The starting design is a 117-residue nanobody that sits against the β-strands and neighbouring loops of its target, a TusA family sulfurtransferase from Buchnera aphidicola.

Target sequence: MSLKIINLTNFNCPNTIIEFRKKIKNINCYDKILILSNDISTKWDIPLFCNHMNYKLIFNNFKKKPYQFLIQKFE

Starting nanobody: QVQLQESGGGLVQAGGSLRLSCKASGIPLSIYNTTWYRQAPGKERELVALILPDGSADTVDSVKGRFTISRDNVQNTVYLEMNNLKPEDTAVYYCNAWHNRTGDEYWGQGTQVTVSS

Here is the predicted structure of the unmutated complex.
Amino acid sequence: MSLKIINLTNFNCPNTIIEFRKKIKNINCYDKILILSNDISTKWDIPLFCNHMNYKLIFNNFKKKPYQFLIQKFE
Amino acid sequence: QVQLQESGGGLVQAGGSLRLSCKASGIPLSIYNTTWYRQAPGKERELVALILPDGSADTVDSVKGRFTISRDNVQNTVYLEMNNLKPEDTAVYYCNAWHNRTGDEYWGQGTQVTVSS
């Protein structure tokens, strides 16, 4: 089992989700990914990505910045 | 009574090394996600490193190759080994433990790391 952190805290909408998609495309050998963001739009964008791309959203935290999303690829 | 206690901080010259410790009582870190955060004056708190219950770990790109996170389950302690320290690493470092299923989250009090030029 492997883990990779994708740190998006330096980006704002709309660049945050664009950079996320670029980075996740390049790290397909990891099955767990922690995403960090200061961009409130990721509250909706990351869960939508998970639903569309067959990722399980294991954990999210929006209480304080940075926002955190721990996701796992199905299969 | 869950407690996370950080130690190992201090003043070090640039290029130096420190090892931070986060000792837990009241919970077994082996079933928690353990994270090191840091916060410099006037800046937002940032995540530095994460270790999962299964032992898989990673660091953020800004410290990649210089910092390593590890866990000792017998001592119930998570470490952050910091090498080649730079003035920009100056911050209060915090240990955080959180559980995926329960949502339980605990924080330590922090330990100051100061890197002088």
């Amino acid at each position: 089992m492997s883990l990779k952190i994708i740190n998006l805290t330096n980006f704002n909408c709309p660049n945050t989700i664009i950079e996320f998609r670029k980075k996740i495309k390049n790290i397909n050998c990891y099955d767990k990914i922690l995403i960090l963001s200061n961009d409130i739009s990721t509250k909706w964008d990351i869960p939508l990505f998970c639903n569309h791309m067959n990722y399980k959203l294991i954990f999210n935290n929006f209480k304080k910045k940075p926002y955190q999303f721990l996701i796992q690829k199905f299969e | 009574q869950v407690q996370l206690q950080e130690s190992g901080g201090g003043l070090v010259q640039a290029g130096g090394s420190l090892r931070l410790s986060c000792k837990a009582s009241g919970i077994p870190l082996s079933i928690y996600n353990t994270t090191w955060y840091r916060q410099a004056p006037g800046k937002e708190r940032e995540l530095v490193a994460l270790i999962l219950p299964d032992g898989s770990a990673d660091t953020v790109d800004s410290v990649k190759g210089r910092f390593t996170i590890s866990r000792d389950n017998v001592q119930n302690t998570v470490y952050l080994e910091m090498n080649n320290l730079k003035p920009e690493d100056t911050a209060v470092y915090y240990c955080n433990a959180w559980h995926n299923r329960t949502g339980d989250e605990y924080w330590g009090q922090g330990t100051q790391v100061t890197v002088s030029s």

However plausible they look, the structures and binding effects described here are computed, not measured. Numbering is sequential along each chain, with no antibody scheme. Target residues are always labelled as such, and all others belong to the nanobody.

CDR2 covers the target's N-terminal end. L50 rests on target L3 and L34, L52 on target L3, and D54 on target M1. D58 lies along target L3, K4 and I5 and hydrogen bonds to the backbone of that isoleucine. In the framework, L47 meets target L36, V60 meets target I5, and Y37 leans on target P66 while hydrogen bonding to target Q68. In CDR3, W98 lies against target F59. Like charges also approach each other: R45 is near target K64, and the nanobody's own K64 is near target K4. This design is the first baseline, the best design so far, on which each trial builds.

## Trial 1: CDR2 and CDR3

With S56→T/A57→T/W98→R/N100→E, the predicted grip on the target loosens sharply. The variant has no reliable pose, so its new contacts are unknown. Of the old residues, only W98 makes substantial contact. Trading its ring on target F59 for a positive charge near a lysine-rich target loop may be costly, but the changes cannot be separated.

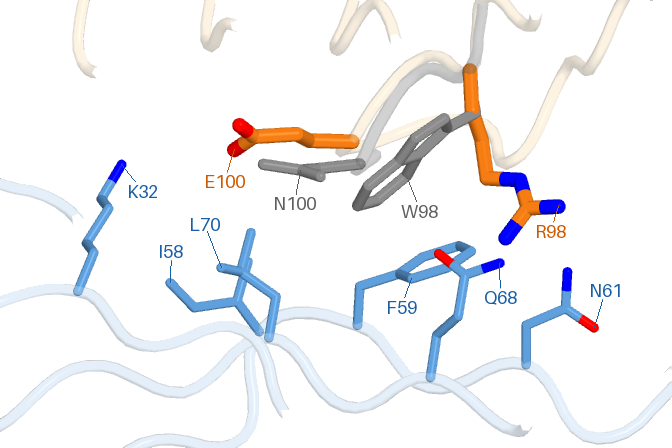
W98→R/N100→E laid onto the baseline pose near target F59, N61 and L70, with old side chains gray, new ones orange and target residues blue. Throughout, dashed lines are the polar contacts of just the one model drawn; only those that persist from model to model count as bonds in the text.

## Trial 2: positions 50 and 54

For L50→F/D54→Y, predicted affinity is severely compromised. The nanobody can no longer be placed with confidence. L50 normally fits against target L3 and L34, and D54 against target M1, so aromatic rings may be too bulky for this part of the interface.

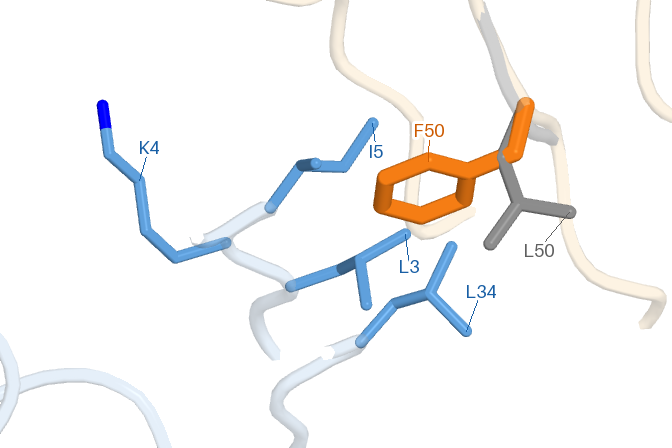
L50→F laid onto the baseline pose, beside target L3, K4, I5 and L34.

## Trial 3: positions 58 and 100

D58→S/N100→D is predicted to impair binding. S58 still touches target L3 and I5 but loses target K4 and the hydrogen bond to the target I5 backbone. D100 settles more closely on target I58 and F59, and the nanobody's K64 no longer crowds target K4. Neither compensates, which suggests that the aspartate's contacts at 58 matter.

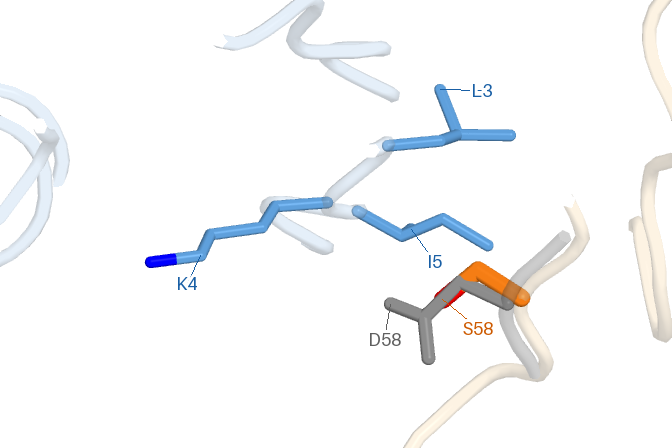
D58→S beside target L3, K4 and I5.

## Trial 4: positions 50, 52, 58 and 105

Modelling places L50→P/L52→V/D58→Y/E105→V far below the baseline. No dependable pose emerges. E105 only grazes target N61, whereas the other three residues all lie on target L3, making CDR2 the likelier source of trouble. Proline also removes a backbone hydrogen-bond donor and could distort the nanobody's strand.

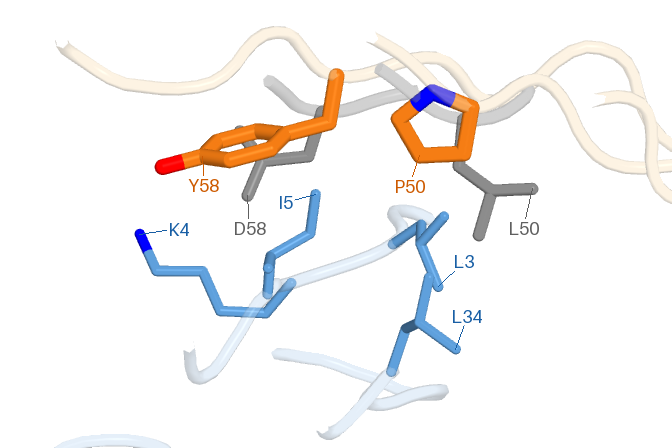
L50→P/D58→Y with target L3, K4, I5 and L34.

## Trial 5: positions 52, 54, 58 and 100

The computed binding call for L52→R/D54→G/D58→Q/N100→S is a large loss. The pose becomes uncertain. Residues that hold target M1 and L3 through I5 are replaced together, and a charged arginine seems a poor substitute for leucine against hydrophobic target L3. The starting design remains the baseline.

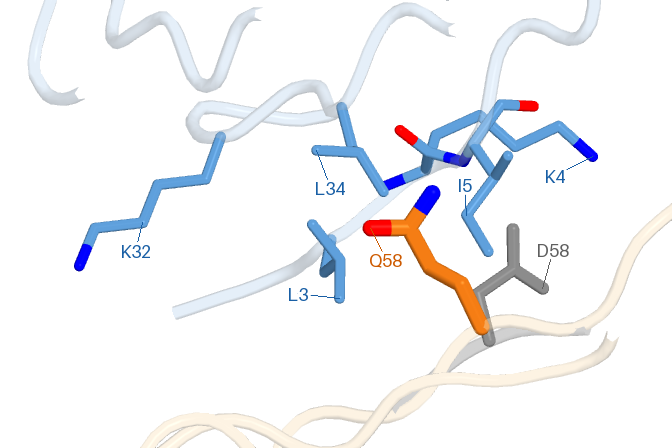
D58→Q laid onto the baseline pose, near target L3, K4, I5, K32 and L34.

## Trial 6: positions 100 and 105

Next is N100→E/E105→D, and the predicted verdict is a gain. N100 only brushes target I58, F59 and L70, while the longer glutamate lies against target F59, perhaps using its extra methylene to reach the ring. D105 gives up a faint contact with target N61 and has no steady partner here. Either change could be responsible, and both enter the baseline.

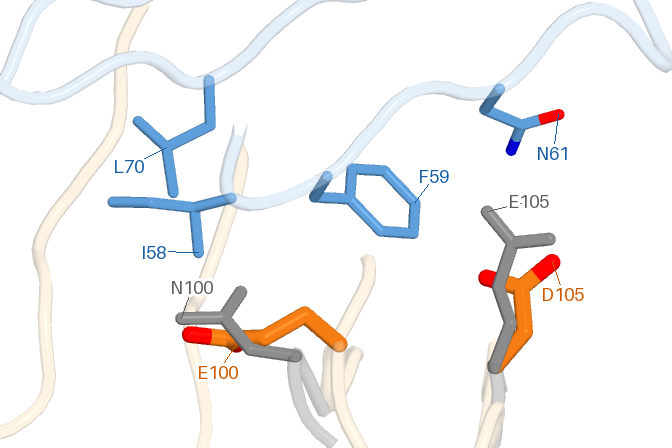
N100→E/E105→D with target I58, F59, N61 and L70.

## Trial 7: positions 52 and 58

The modelled grip of the L52→Y/D58→E variant loosens greatly. It finds no convincing pose. Glutamate keeps the charge at 58, but its added length may misplace the group that bonds to the target I5 backbone. Tyrosine may equally crowd the spot where L52 meets target L3.

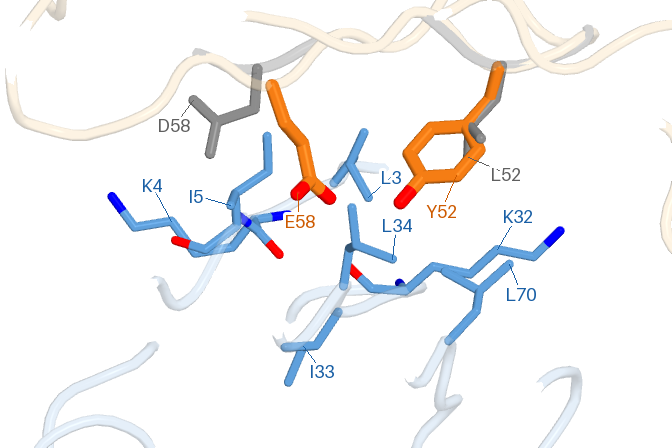
L52→Y/D58→E laid onto the baseline pose, among target L3, I5, K32, L34 and L70.

## Trial 8: along CDR2

Computed affinity for L50→F/A57→E/D58→E/T59→V is heavily compromised. Its placement is unresolved. A57 and T59 only skim target L3 and I5, respectively, so suspicion falls on the more engaged positions, 50 and 58. Both of those changes have appeared in earlier losses, though never alone.

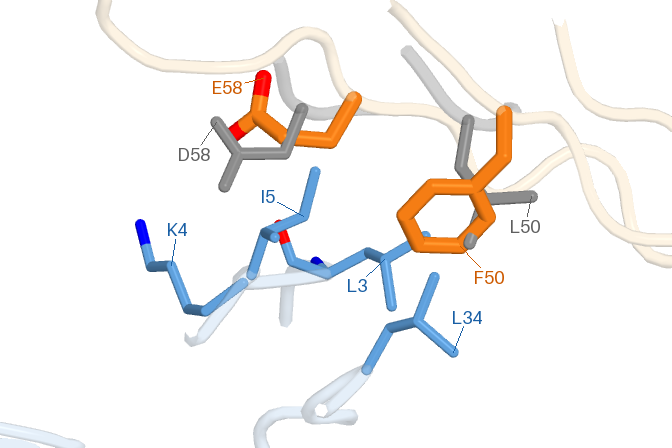
L50→F/D58→E beside target L3, K4, I5 and L34.

## Trial 9: CDR1 and CDR3

P28→T/I31→L/W98→D/G103→K is expected to improve binding greatly. Positions 28, 31 and 103 have no stable target contact before or after. Position 98 exchanges its ring contact with target F59 for a salt bridge with target K64, suggesting that an acid suits this basic loop.

The interface also shifts. N33 takes up contact with target F59, L52 reaches target L70, and D54 forms a salt bridge with target K32, while L50 leaves target L3 and V60 leaves target I5. In this pose D105 also pairs with target K64. D98 is the most plausible driver, although it is not tested alone. All four changes carry forward.

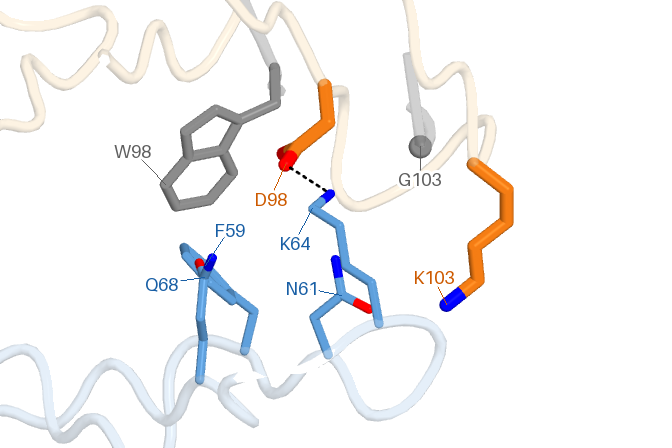
W98→D/G103→K with target F59, N61, K64 and Q68.

## Trial 10: positions 33 and 96

The prediction puts N33→Y/N96→Y far below the new baseline. Y33 keeps target F59 and adds target L70. Y96 presses on target K64, which the asparagine only grazes, and hydrogen bonds to target N61. Further contacts form elsewhere, but D98 and D105 both lose their salt bridges to target K64. Added contacts apparently cannot replace that charge pairing.

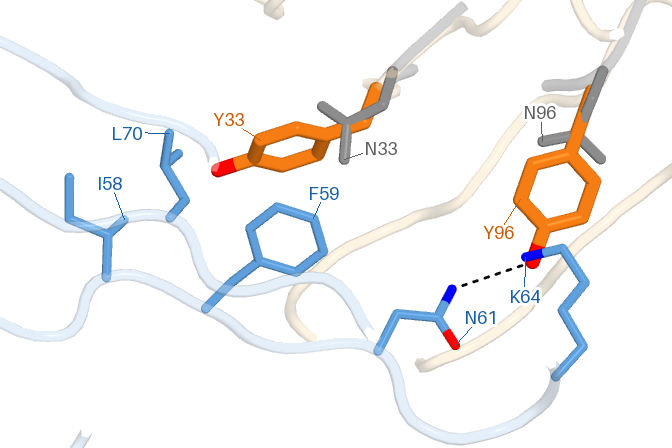
N33→Y/N96→Y among target F59, N61, K64 and L70.

## Trial 11: positions 33 and 56

For N33→W/S56→I, the predicted call is a large loss. W33 stays on target F59, and I56 turns a glancing contact into packing against target M1, S2 and L3. D98 gains a salt bridge with target K63, while L52 loses target L70. These contacts do not readily explain so large a drop.

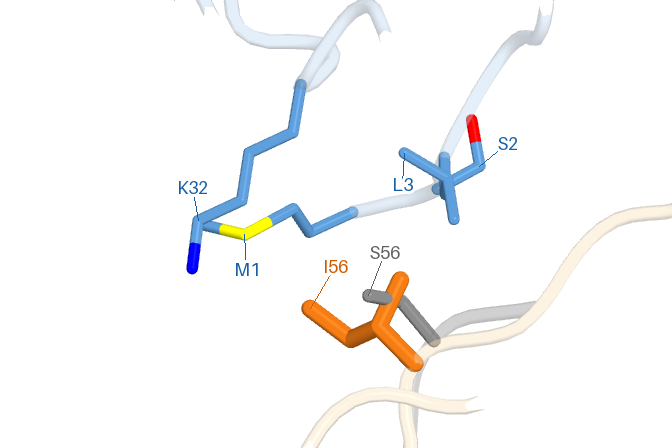
S56→I beside target M1, S2, L3 and K32.

## Trial 12: positions 59 and 100

The computed verdict on T59→I/E100→T is a loss. Position 59 still only brushes target I5, and position 100 still rests on target F59. D98 even gains a hydrogen bond to target N61, and K103 a backbone hydrogen bond to target K63. The contacts leave this result unexplained.

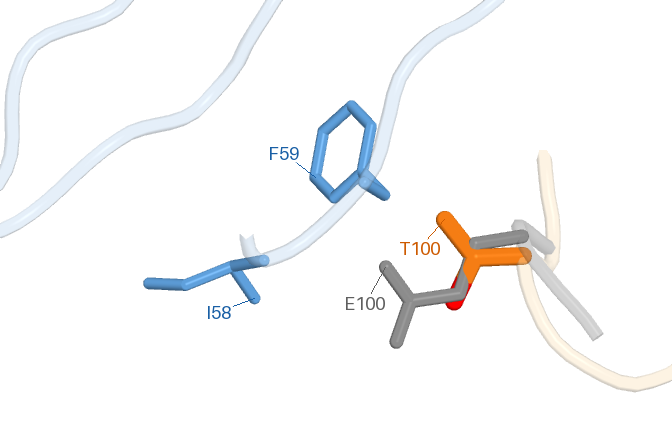
E100→T next to target I58 and F59.

## Trial 13: positions 50 and 58

With L50→S/D58→Y, the expected grip becomes much looser. No trustworthy pose is found. A small polar serine would cover target L34 less well than leucine does, and tyrosine is unlikely to reproduce the aspartate's compact fit against the target I5 backbone.

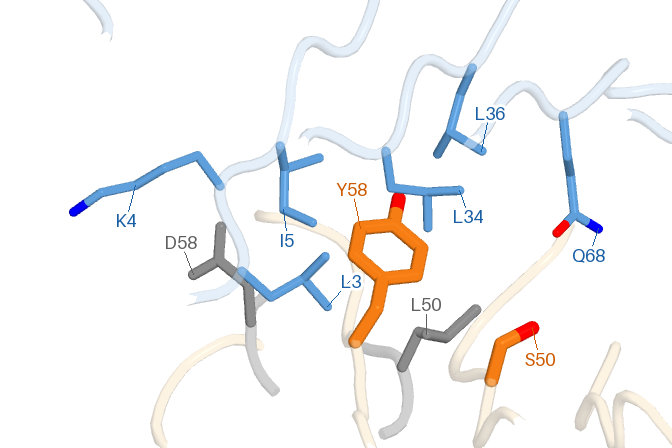
L50→S/D58→Y with target L3, I5, L34 and L36.

## Trial 14: positions 98 and 105

Modelled affinity for D98→R/D105→E is badly compromised. Both salt bridges to target K64 disappear, leaving R98 skimming target F59, N60 and N61, and E105 hardly reaching target N61. W107 loses its contact with target K64, and R45 again sits near that lysine. Reversing the charge at 98 plausibly repels the lysine, and keeping an acid at 105 does not rescue the pairing.

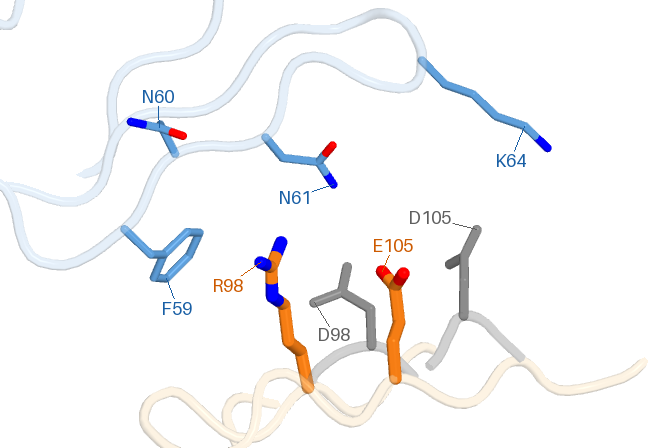
D98→R/D105→E with target F59, N60, N61 and K64.

## Trial 15: positions 58 and 98

D58→H/D98→P is predicted to impair binding severely. The variant cannot be reliably positioned. It replaces both the side chain bonded to the target I5 backbone and a partner of target K64, so it probably weakens two separate anchors at once.

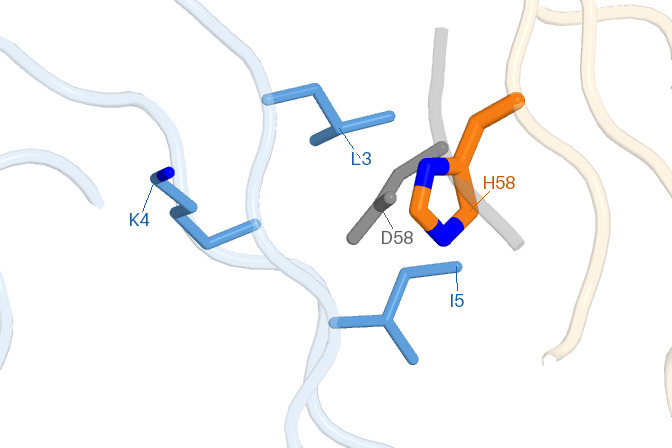
D58→H beside target L3, K4 and I5.

## Trial 16: positions 50 and 54

Computation ranks L50→W/D54→R far beneath the baseline. There is no clear pose to inspect. Tryptophan may overfill the space beside target L34, and arginine puts a positive charge where D54 pairs with the positive target K32.

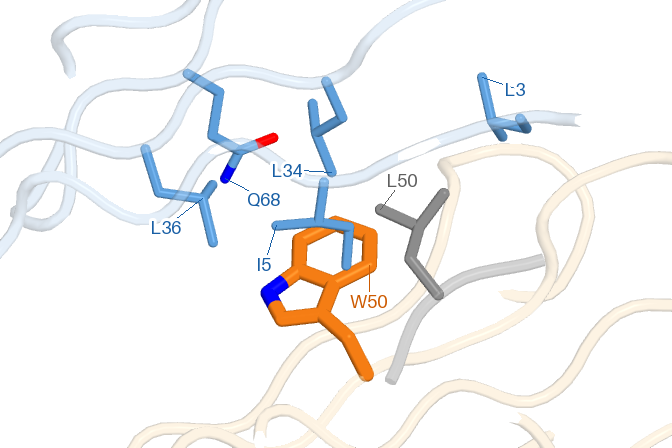
L50→W among target L3, I5, L34, L36 and Q68.

## Trial 17: positions 58 and 96

The modelled call for D58→Y/N96→D is a heavy loss. The binding mode is again uncertain. An acid at 96 looks reasonable, since N96 lies at the edge of target K64, but any benefit could be masked by replacing D58 along target L3, K4 and I5.

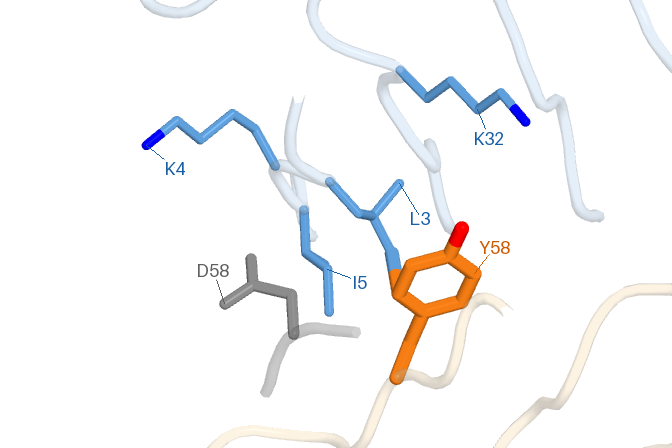
D58→Y near target L3, K4, I5 and K32.

## Trial 18: all three CDRs

For N33→V/D58→F/T59→I/D105→K, the predicted verdict is a large loss. No pose is well supported. The phenylalanine side chain cannot make the hydrogen bond to target I5, and lysine at 105 would oppose target K64. Either could outweigh whatever happens at 33, beside target F59, or at the peripheral position 59. The baseline is still the design from trial 9.

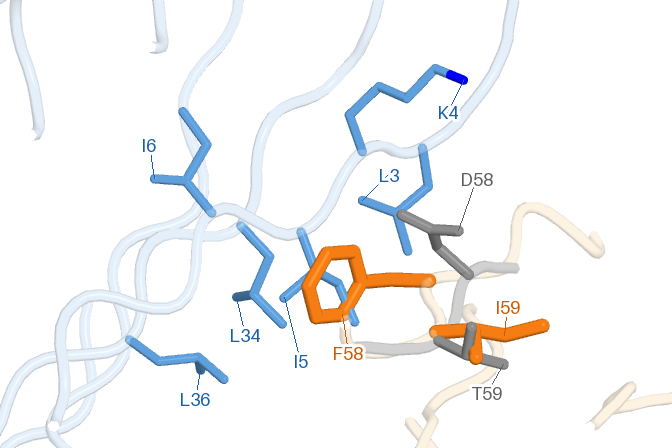
D58→F/T59→I laid onto the baseline pose, near target L3, K4, I5 and L36.

## Trial 19: positions 50 and 103

The predicted grip of the L50→M/K103→Y variant tightens. M50 keeps the contact with target L34, where a flexible, unbranched hydrophobic chain may fit comfortably. Y103 lightly touches target K63, whereas K103 has no steady partner. Removing a positive charge may let CDR3 approach this basic loop: D98 gains a salt bridge to target K63 and a hydrogen bond to target N61, and D104 gains a backbone hydrogen bond to target K63. Similar contacts appear in losing variants, however, so the credit stays undivided. Both changes are kept.

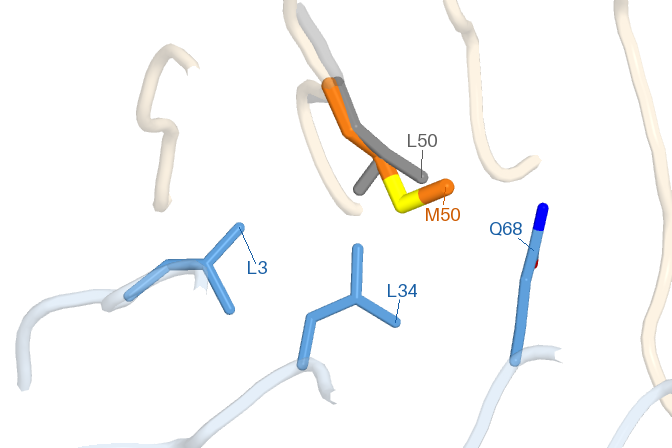
L50→M with target L3, L34 and Q68.

## The resulting design

The design from trial 19 is the best overall and is predicted to bind far better than the start, with a confidently modelled interface. It carries P28→T/I31→L/L50→M/W98→D/N100→E/G103→Y/E105→D.

Final nanobody: QVQLQESGGGLVQAGGSLRLSCKASGITLSLYNTTWYRQAPGKERELVAMILPDGSADTVDSVKGRFTISRDNVQNTVYLEMNNLKPEDTAVYYCNADHERTYDDYWGQGTQVTVSS

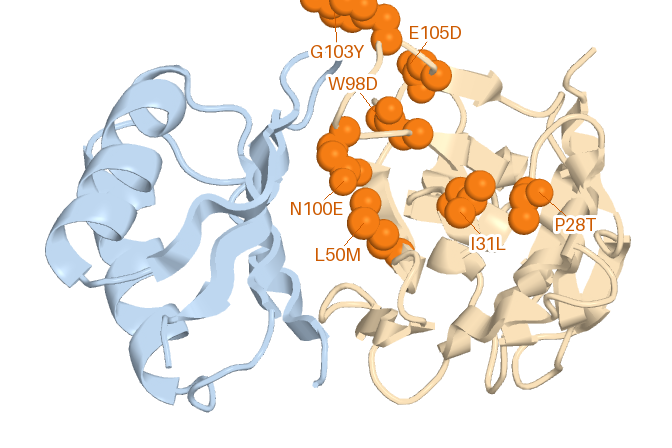
The whole final complex, with the target pale blue, the nanobody pale orange and side chains that differ from the start as orange spheres.

## What this target wants

Every trial combines changes, so preferences at single positions are inferences. The predictions favor short acids facing the target's lysines: D98 at target K63 and K64, D105 at target K64, and D54 at target K32. They also favor keeping D58 against the target I5 backbone, since every variant that replaces it fares worse, even with glutamate.

On the target's strands, they favor medium-sized hydrophobic side chains, with methionine or leucine at 50 on target L34 and leucine at 52 on target L3 and L70. N33 and E100 cover target F59. The framework residues Y37, L47 and W107, never varied, add contacts with target Q68, L36 and K64, respectively.

The predictions argue against positive charges at 54, 98 and 105, against aromatic rings, proline or serine at 50, and against large rings at 33. Added bulk that takes target K64 away from its acidic partners is also disfavored, even when it creates new contacts.